# Side-chain variation in a minibinder against a DUF2119 protein

The target was an archaeal DUF2119 domain-containing protein.

Target sequence: MILFLKVHGDSGMKLYRLVASEEGPKRLFVGGLHGDEGKYTAPILERLAKEKLNAGEATIVPSLVENGEYIGVLTEAYYRSKAGMDLLQLIHDYKPSHYFELHAYGEHSYAKLTDSERVNKIGVPNFVDFCDGVLIGSIAPILRRKFAVHDFCITIEVPKWQIKKIKEKVHAILMIWLMQTNRDGIMREFRLRYPAQTKLAETLFYQYYHNLLNPF

Starting binder sequence: MSPRLLELLEEFREFMRGKGYTIDPDDSADVEFHQRLLLRFLKANGYEGDEADIVRAFVAWAAQ

Predicted complex (target, then binder):
């Protein structure tokens, strides 16, 4: 089901809602959070929106903005911007327990995003390369504080210069998130398919949050 | 933009050059890295200001 959501004085954000008869979580997938990332995230999420859901709900926003300012999601400025306020409104209104954030990154950013010193340089954990430059990590701490302790919140960064090479690998990961109904199911699939990468991502998360939250 | 903030933005540019950091202005992740680095740089130099205003000023200044 395709819906157009209008927000005050703006673009009419496109979103998709999937609803299954079986009980399950409320999932929110968001791409295109800033800049031109939506050019790369929208086709990926529009493909996901064509899948059938077995349990619960999913709201899929392929691109939050069409062409936005490059204000980083790690900064307070983002959450005062039009895009950030729209994102917070979506989260408030939908109340998802599972939140999946999609970004697209350029080739120059790979080394910075995967640098083990990232936490020392800019104050957040590095991403983990799960396969061929498809990066997985936690969401911004500012945003994580808006979710409950038991909620599941994760980021995927896709390499925008080689989307054609990796789009099936990204889709396989998104299908895990769409089909599994809780944290344990998602993490079991991650450990099965990406054992070393998942262990590293969990370790980085536990270190950052001092074991006060479970990944993710 | 205040004259002090403008002075510090120019100093930050030199700091980035000294580290060998190159910025792809069309890459949101790269821009975000430098926004965070700027905020830490400003704190280290004793600059007090609203982070949202600083980031917006930086985005506008970097686009010139």
């Amino acid at each position: 089901m395709i819906l157009f959501l209008k927000v005050h004085g703006d673009s009419g954000m496109k979103l998709y809602r999937l609803v299954a008869s079986e009980e399950g979580p409320k999932r929110l997938f968001v791409g295109g959070l800033h800049g031109d990332e939506g050019k790369y995230t929208a086709p990926i999420l529009e493909r996901l929106a064509k899948e059938k859901l077995n349990a619960g709900e999913a709201t899929i926003v392929p691109s939050l903005v069409e062409n936005g300012e490059y204000i980083g999601v790690l900064t307070e400025a983002y959450y005062r911007s039009k895009a950030g306020m729209d994102l917070l409104q979506l989260i408030h209104d939908y109340k998802p327990s599972h939140y999946f954030e999609l970004h697209a990154y350029g080739e120059h950013s790979y080394a910075k995003l995967t640098d083990s010193e990232r936490v020392n340089k800019i104050g957040v954990p590095n991403f983990v390369d799960f396969c061929d430059g498809v990066l997985i990590g936690s969401i911004a701490p500012i945003l994580r504080r808006k979710f409950a302790v038991h909620d599941f919140c994760i980021t995927i960064e896709v390499p925008k210069w080689q989307i054609k090479k990796i789009k099936e690998k990204v889709h396989a990961i998104l299908m895990i998130w769409l089909m599994q109904t809780n944290r344990d199911g998602i993490m079991r699939e991650f450990r099965l398919r990406y054992p070393a990468q998942t262990k590293l991502a969990e370790t980085l998360f536990y270190q950052y949050y001092h074991n006060l939250l479970n990944p993710f | 933009m205040s004259p002090r903030l403008l002075e510090l933005l120019e100093e930050f540019r030199e700091f980035m050059r000294g580290k060998g950091y190159t910025i792809d202005p069309d890459d949101s992740a790269d821009v975000e890295f430098h926004q965070r680095l700027l905020l830490r740089f400003l704190k280290a130099n004793g600059y007090e200001g609203d982070e949202a205003d600083i980031v917006r000023a930086f985005v506008a200044w970097a686009a010139q």

All structures and binding effects described here were predicted by computation, and none was measured in a laboratory.

## Helix 2 and the loop before it

The first mutant carried T22L, and the prediction, in short, was worse binding. The binder's loop residue Thr22 had hydrogen-bonded through its backbone to the target's Lys112, whereas with leucine the binder could not be placed reliably on the target. Leucine offers the same backbone groups, so this contact alone did not explain the result.

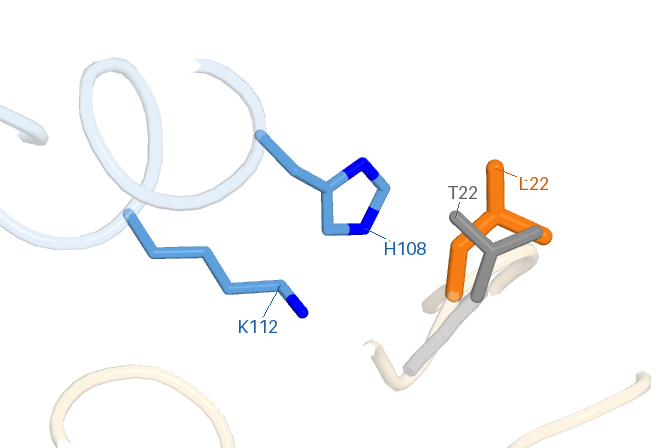
T22L beside the target's His108 and Lys112, with the old side chain in gray, the new one in orange and target residues in blue. Throughout, dashed lines are the polar contacts of just the one model drawn; only those that persist from model to model count as bonds in the text.

The binder was next changed by D30N, and the predicted consequence was impaired binding. Asp30, in helix 2 of the binder, had made a salt bridge with the target's Lys112 and a backbone hydrogen bond to its Ser109. Asparagine, similar in shape but uncharged, gave no dependable model of the complex, suggesting that the negative charge mattered.

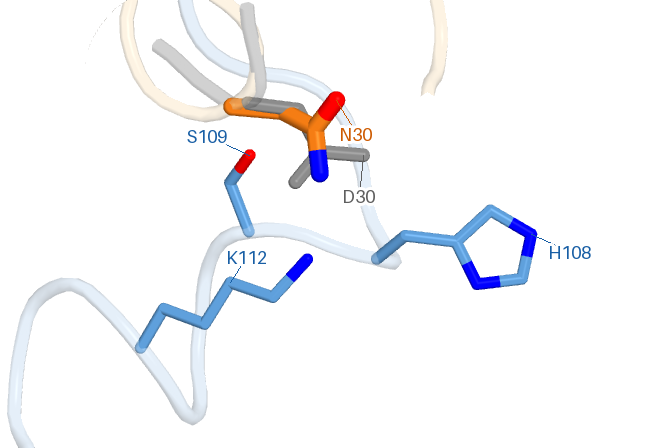
D30N, superimposed on the earlier design's pose, with the target's His108, Ser109 and Lys112.

As far as predicted binding went, Q35D was detrimental. From helix 2, the binder's Gln35 had hydrogen-bonded to the target backbone at Tyr70 and Gly72 while resting against Ile71 between them. The mutant's binding mode was uncertain, but aspartate is shorter and lacks an amide to donate hydrogen bonds, so it probably could not reproduce that arrangement.

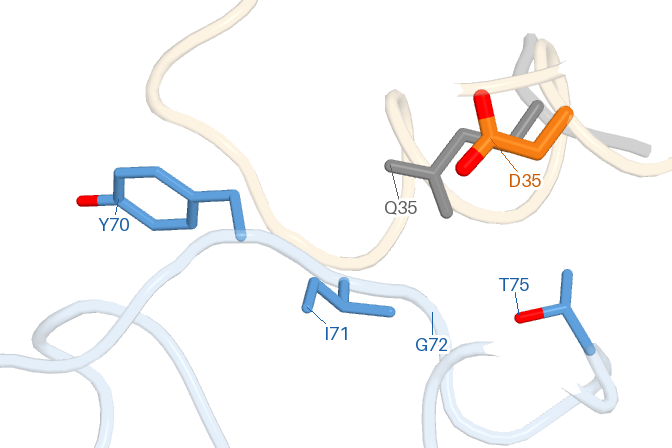
Q35D near the target's Tyr70, Ile71, Gly72 and Thr75.

After Q35L, the binder was expected to hold the target more loosely than the working design, which was still the starting sequence. Again no convincing complex emerged. Leucine has roughly the bulk of glutamine but no polar group, and the two swaps together implied that this position depended on hydrogen bonding to the target backbone.

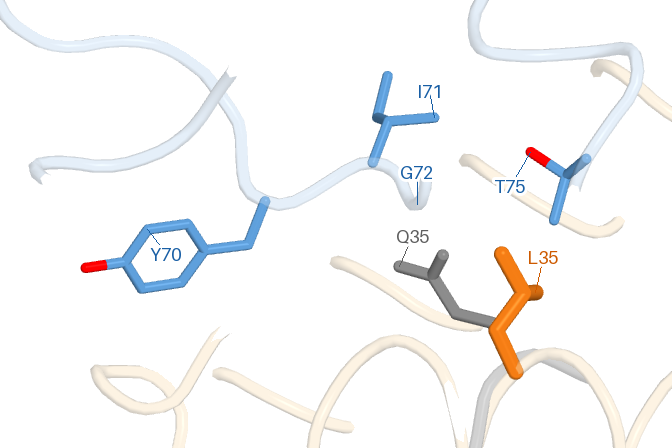
Q35L, superimposed on the earlier design's pose, with the target's Tyr70, Ile71, Gly72 and Thr75.

## Helix 3 and the target surface around Ala77

The next mutant combined V55Y and V59L, and the computed verdict was an impaired binder. In helix 3, Val55 had lain against the target's Thr75 and Ala77, while Val59 only grazed the target's Tyr70 and Ile71. The mutant could not be positioned with confidence. Larger side chains may have crowded this surface, though neither swap could be blamed individually.

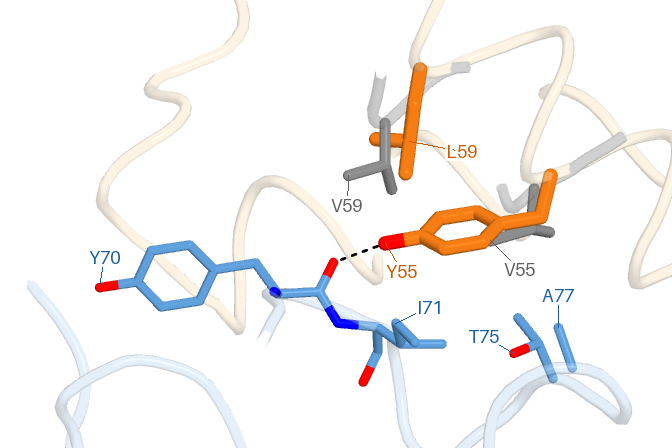
V55Y and V59L with the target's Tyr70, Ile71, Thr75 and Ala77.

For P25F with R56W, the short answer was that binding was predicted to be weaker. The binder's Pro25, in the loop, and Arg56, in helix 3, had only brushed the target's Tyr70 and Ser81, respectively. Such marginal contacts did not explain the decline, and the mutant yielded no trustworthy complex to inspect.

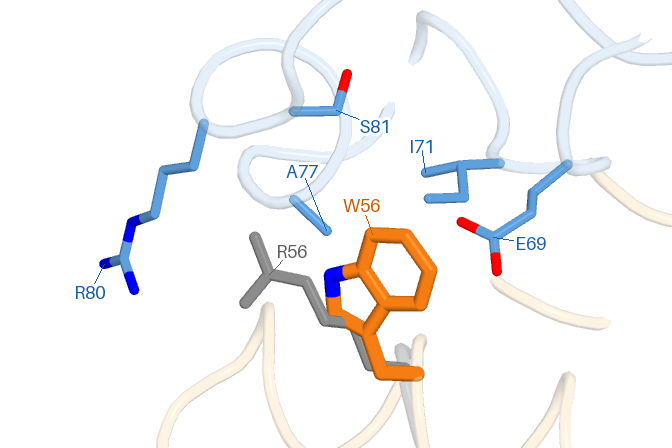
R56W among the target's Glu69, Ile71, Ala77, Arg80 and Ser81.

When the binder was changed by A52Q, a predicted enhancement followed, and this mutant became the working design. Ala52, in helix 3, had sat against the target's Ala77 and Arg80. Glutamine kept those contacts and added hydrogen bonds to the backbone of both residues. Elsewhere, the binder's Glu51 gained a hydrogen bond to the target backbone at Ala77, while its Gln35 lost contact with the target's Ile71. Alanine had apparently left usable space unfilled.

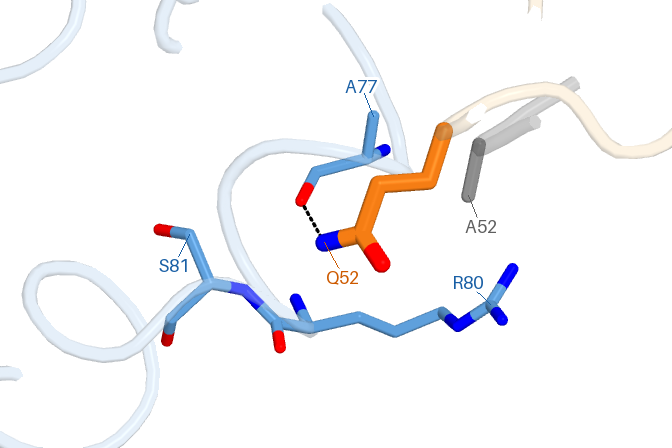
A52Q facing the target's Ala77, Arg80 and Ser81.

In terms of modelled binding, Q52L was beneficial, and leucine was carried forward. It gave up glutamine's hydrogen bonds but still nestled against the target's Ala77 and Arg80. The order of leucine over glutamine over alanine suggested that this site rewarded bulk, preferably nonpolar, which would suit the target's alanine methyl group and the aliphatic stem of its arginine.

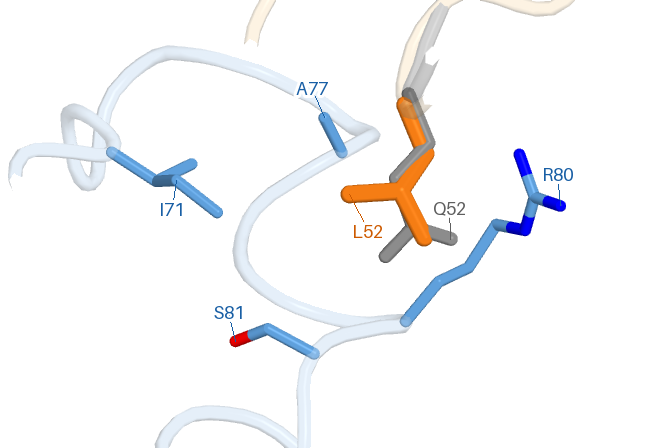
Q52L with the target's Ile71, Ala77, Arg80 and Ser81.

After V55I, the binder was predicted to grip the target far more loosely than the working design did. By this stage the binder's Val55 touched the target's Ile71 and Ala77, and isoleucine retained only Ile71. The binder's Tyr21, Ser28 and Val59 also lost contacts with the target's Lys121, His34 and Tyr70, respectively, although new ones formed with the target's Gly106 and Glu37. One extra carbon may have shifted the whole binder at a closely fitted spot. Valine was retained.

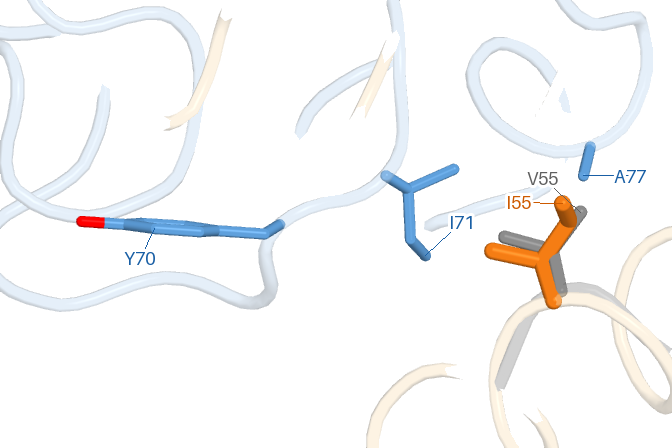
V55I beside the target's Tyr70, Ile71 and Ala77.

## The helical face opposite Ile122 and Glu76

The verdict on the R36K mutant was a predicted improvement, and it became the working design. In helix 2, Arg36 had leaned on the target's Leu74 and Ile122 and hydrogen-bonded to the backbone of the latter. Lysine preserved both nonpolar contacts and bonded to the backbone of Leu74 instead. Its smaller tip perhaps fitted more easily between these hydrophobic residues.

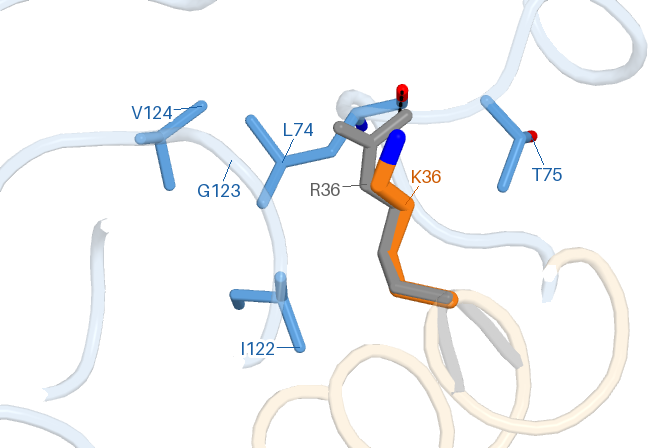
R36K with the target's Leu74, Thr75, Ile122, Gly123 and Val124.

F33Q and E51D together meant, in brief, much worse predicted binding, and neither was kept. The binder's Phe33, in helix 2, had pressed against the target's Lys112 and Ile122. Its Glu51, in helix 3, had lain along the target's Glu76 and Ala77 and hydrogen-bonded to their backbone. No reliable bound arrangement was found for the mutant. The missing aromatic ring, the shorter reach of aspartate, or both could have been responsible.

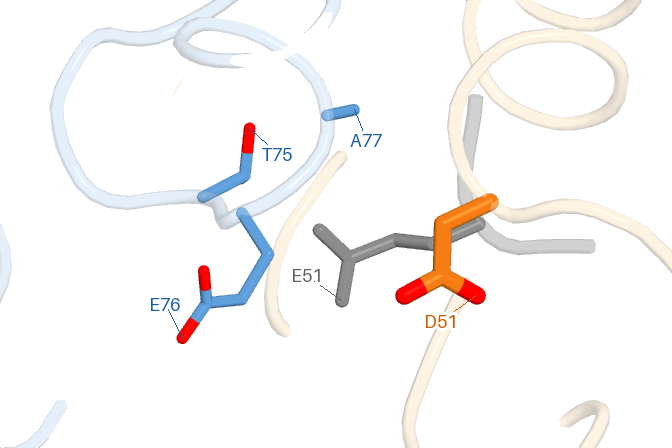
E51D near the target's Thr75, Glu76 and Ala77.

## The loop and its flanking helices

The binder was then altered by D24Q, which enhanced computed binding and joined the working design. The loop residue Asp24 had scarcely reached the target's His108, whereas the longer, neutral glutamine settled against it. The binder's Tyr21 and Asp30 also gained packing against the target's Lys112, although Thr22 lost its hydrogen bond to that residue and the binder's Arg40 no longer rested on the target's Ile122. A closer fit along the target helix bearing His108 and Lys112 plausibly outweighed these losses.

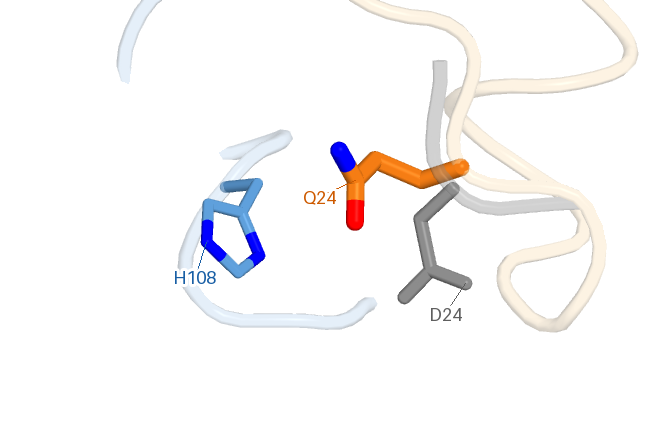
D24Q beside the target's His108.

Where predicted affinity was concerned, the pairing of P3E and H34Q was detrimental, and it was set aside. Neither binder position, in helices 1 and 2 respectively, made lasting contact with the target before or after the swaps. Contacts elsewhere were reshuffled: the target's Lys160, for instance, exchanged a hydrogen bond from the binder's Asp26 backbone for a salt bridge with its Asp27. These mixed changes offered no clear explanation.

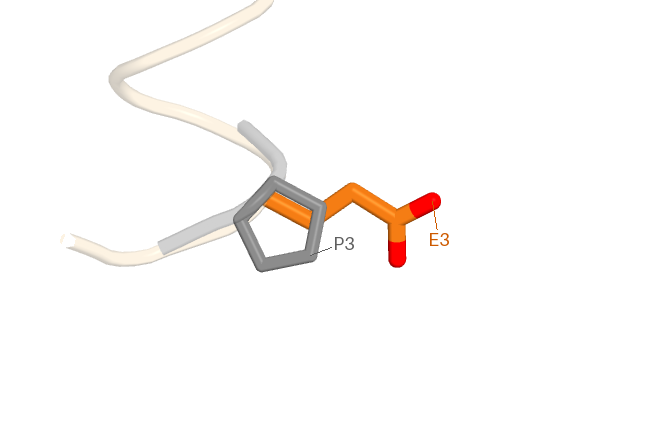
P3E, with no target residue near enough to be drawn.

With Y21E, the binder's modelled hold on the target was far looser than that of the working design, so tyrosine stayed. In the binder's loop, Tyr21 had lain against the target's Lys112 and hydrogen-bonded to its Lys121. Glutamate replaced these contacts with a salt bridge to Lys112. Despite some gains along helix 2, the binder's Gln24 parted from the target's His108, and its Asp26 and Asp30 lost their backbone hydrogen bonds to the target. The ring probably helped to position the loop in a way that charge pairing could not.

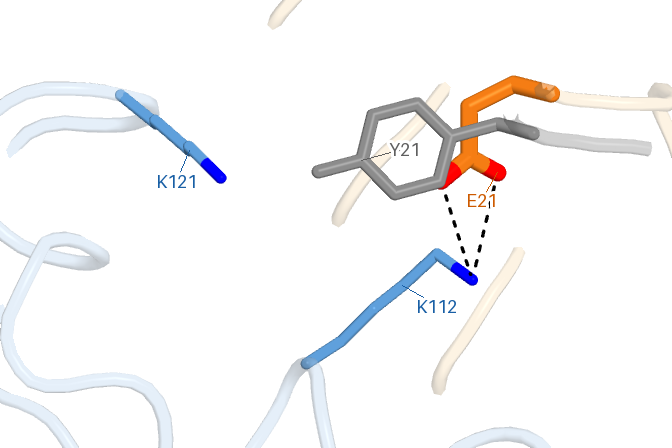
Y21E with the target's Lys112 and Lys121.

The mutant combining V31M and K36V was computed to be an improved binder, and both swaps were kept. Both lay in helix 2. Met31 contacted the target's Tyr70 as valine had, and Val36 maintained lysine's packing against the target's Leu74 and Ile122. The binder's Arg40 returned to Ile122 and hydrogen-bonded to its backbone, while the binder's Ser28 lost touch with Tyr70. Nonpolar contact thus seemed sufficient at position 36, although the gain could not be assigned to either swap alone.

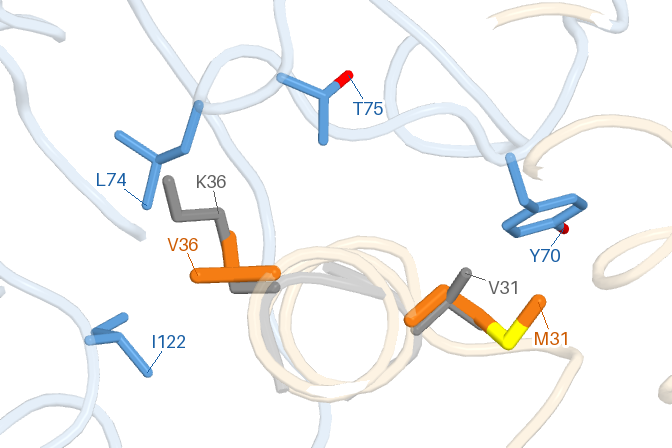
V31M and K36V with the target's Tyr70, Leu74, Thr75 and Ile122.

## The interface as a whole

The best design overall differed from the start by D24Q, V31M, R36V and A52L, and was predicted to bind far better, with a confidently modelled interface.

Final binder sequence: MSPRLLELLEEFREFMRGKGYTIQPDDSADMEFHQVLLLRFLKANGYEGDELDIVRAFVAWAAQ

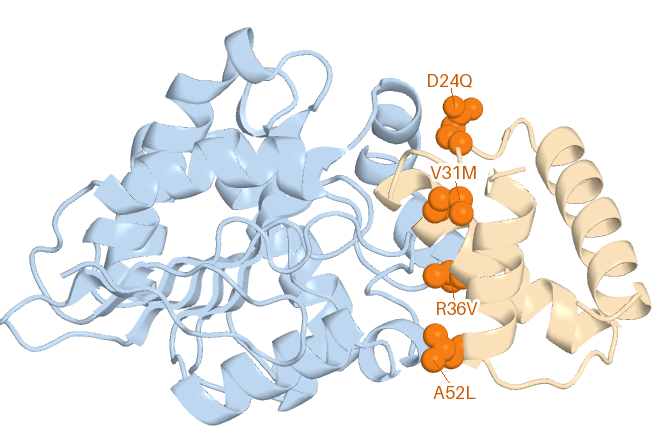
The whole final complex, with the target in pale blue, the binder in pale orange and side chains that differ from the start as orange spheres.

In helix 2 of the binder, the predictions favored a negative charge at position 30, opposite the target's Lys112, and glutamine at 35 for bonding to the target backbone. They also favored a nonpolar set of Met31, Phe33 and Val36 against the target's Tyr70, Leu74 and Ile122, although the evidence for each came from paired swaps. The binder's Glu32 hydrogen-bonded to the target backbone at Val73 and Leu74 but was never varied.

In the binder's loop, the preference was for tyrosine at 21, spanning the target's Lys112 and Lys121, and glutamine at 24, reaching its His108. Helix 3 fared best with leucine at 52, against the target's Ala77 and Arg80, and a compact valine at 55, with Glu51 bonding to the target backbone nearby.

The predictions argued against enlarging the binder's Val55, exchanging Tyr21 for glutamate or Thr22 for leucine, neutralizing Asp30, and removing the amide of Gln35. The paired swaps that put bulkier residues at 25 and 56 or at 55 and 59, or smaller ones at 33 and 51, were likewise disfavored. Added bulk was favored where room appeared to exist, as at positions 24 and 52.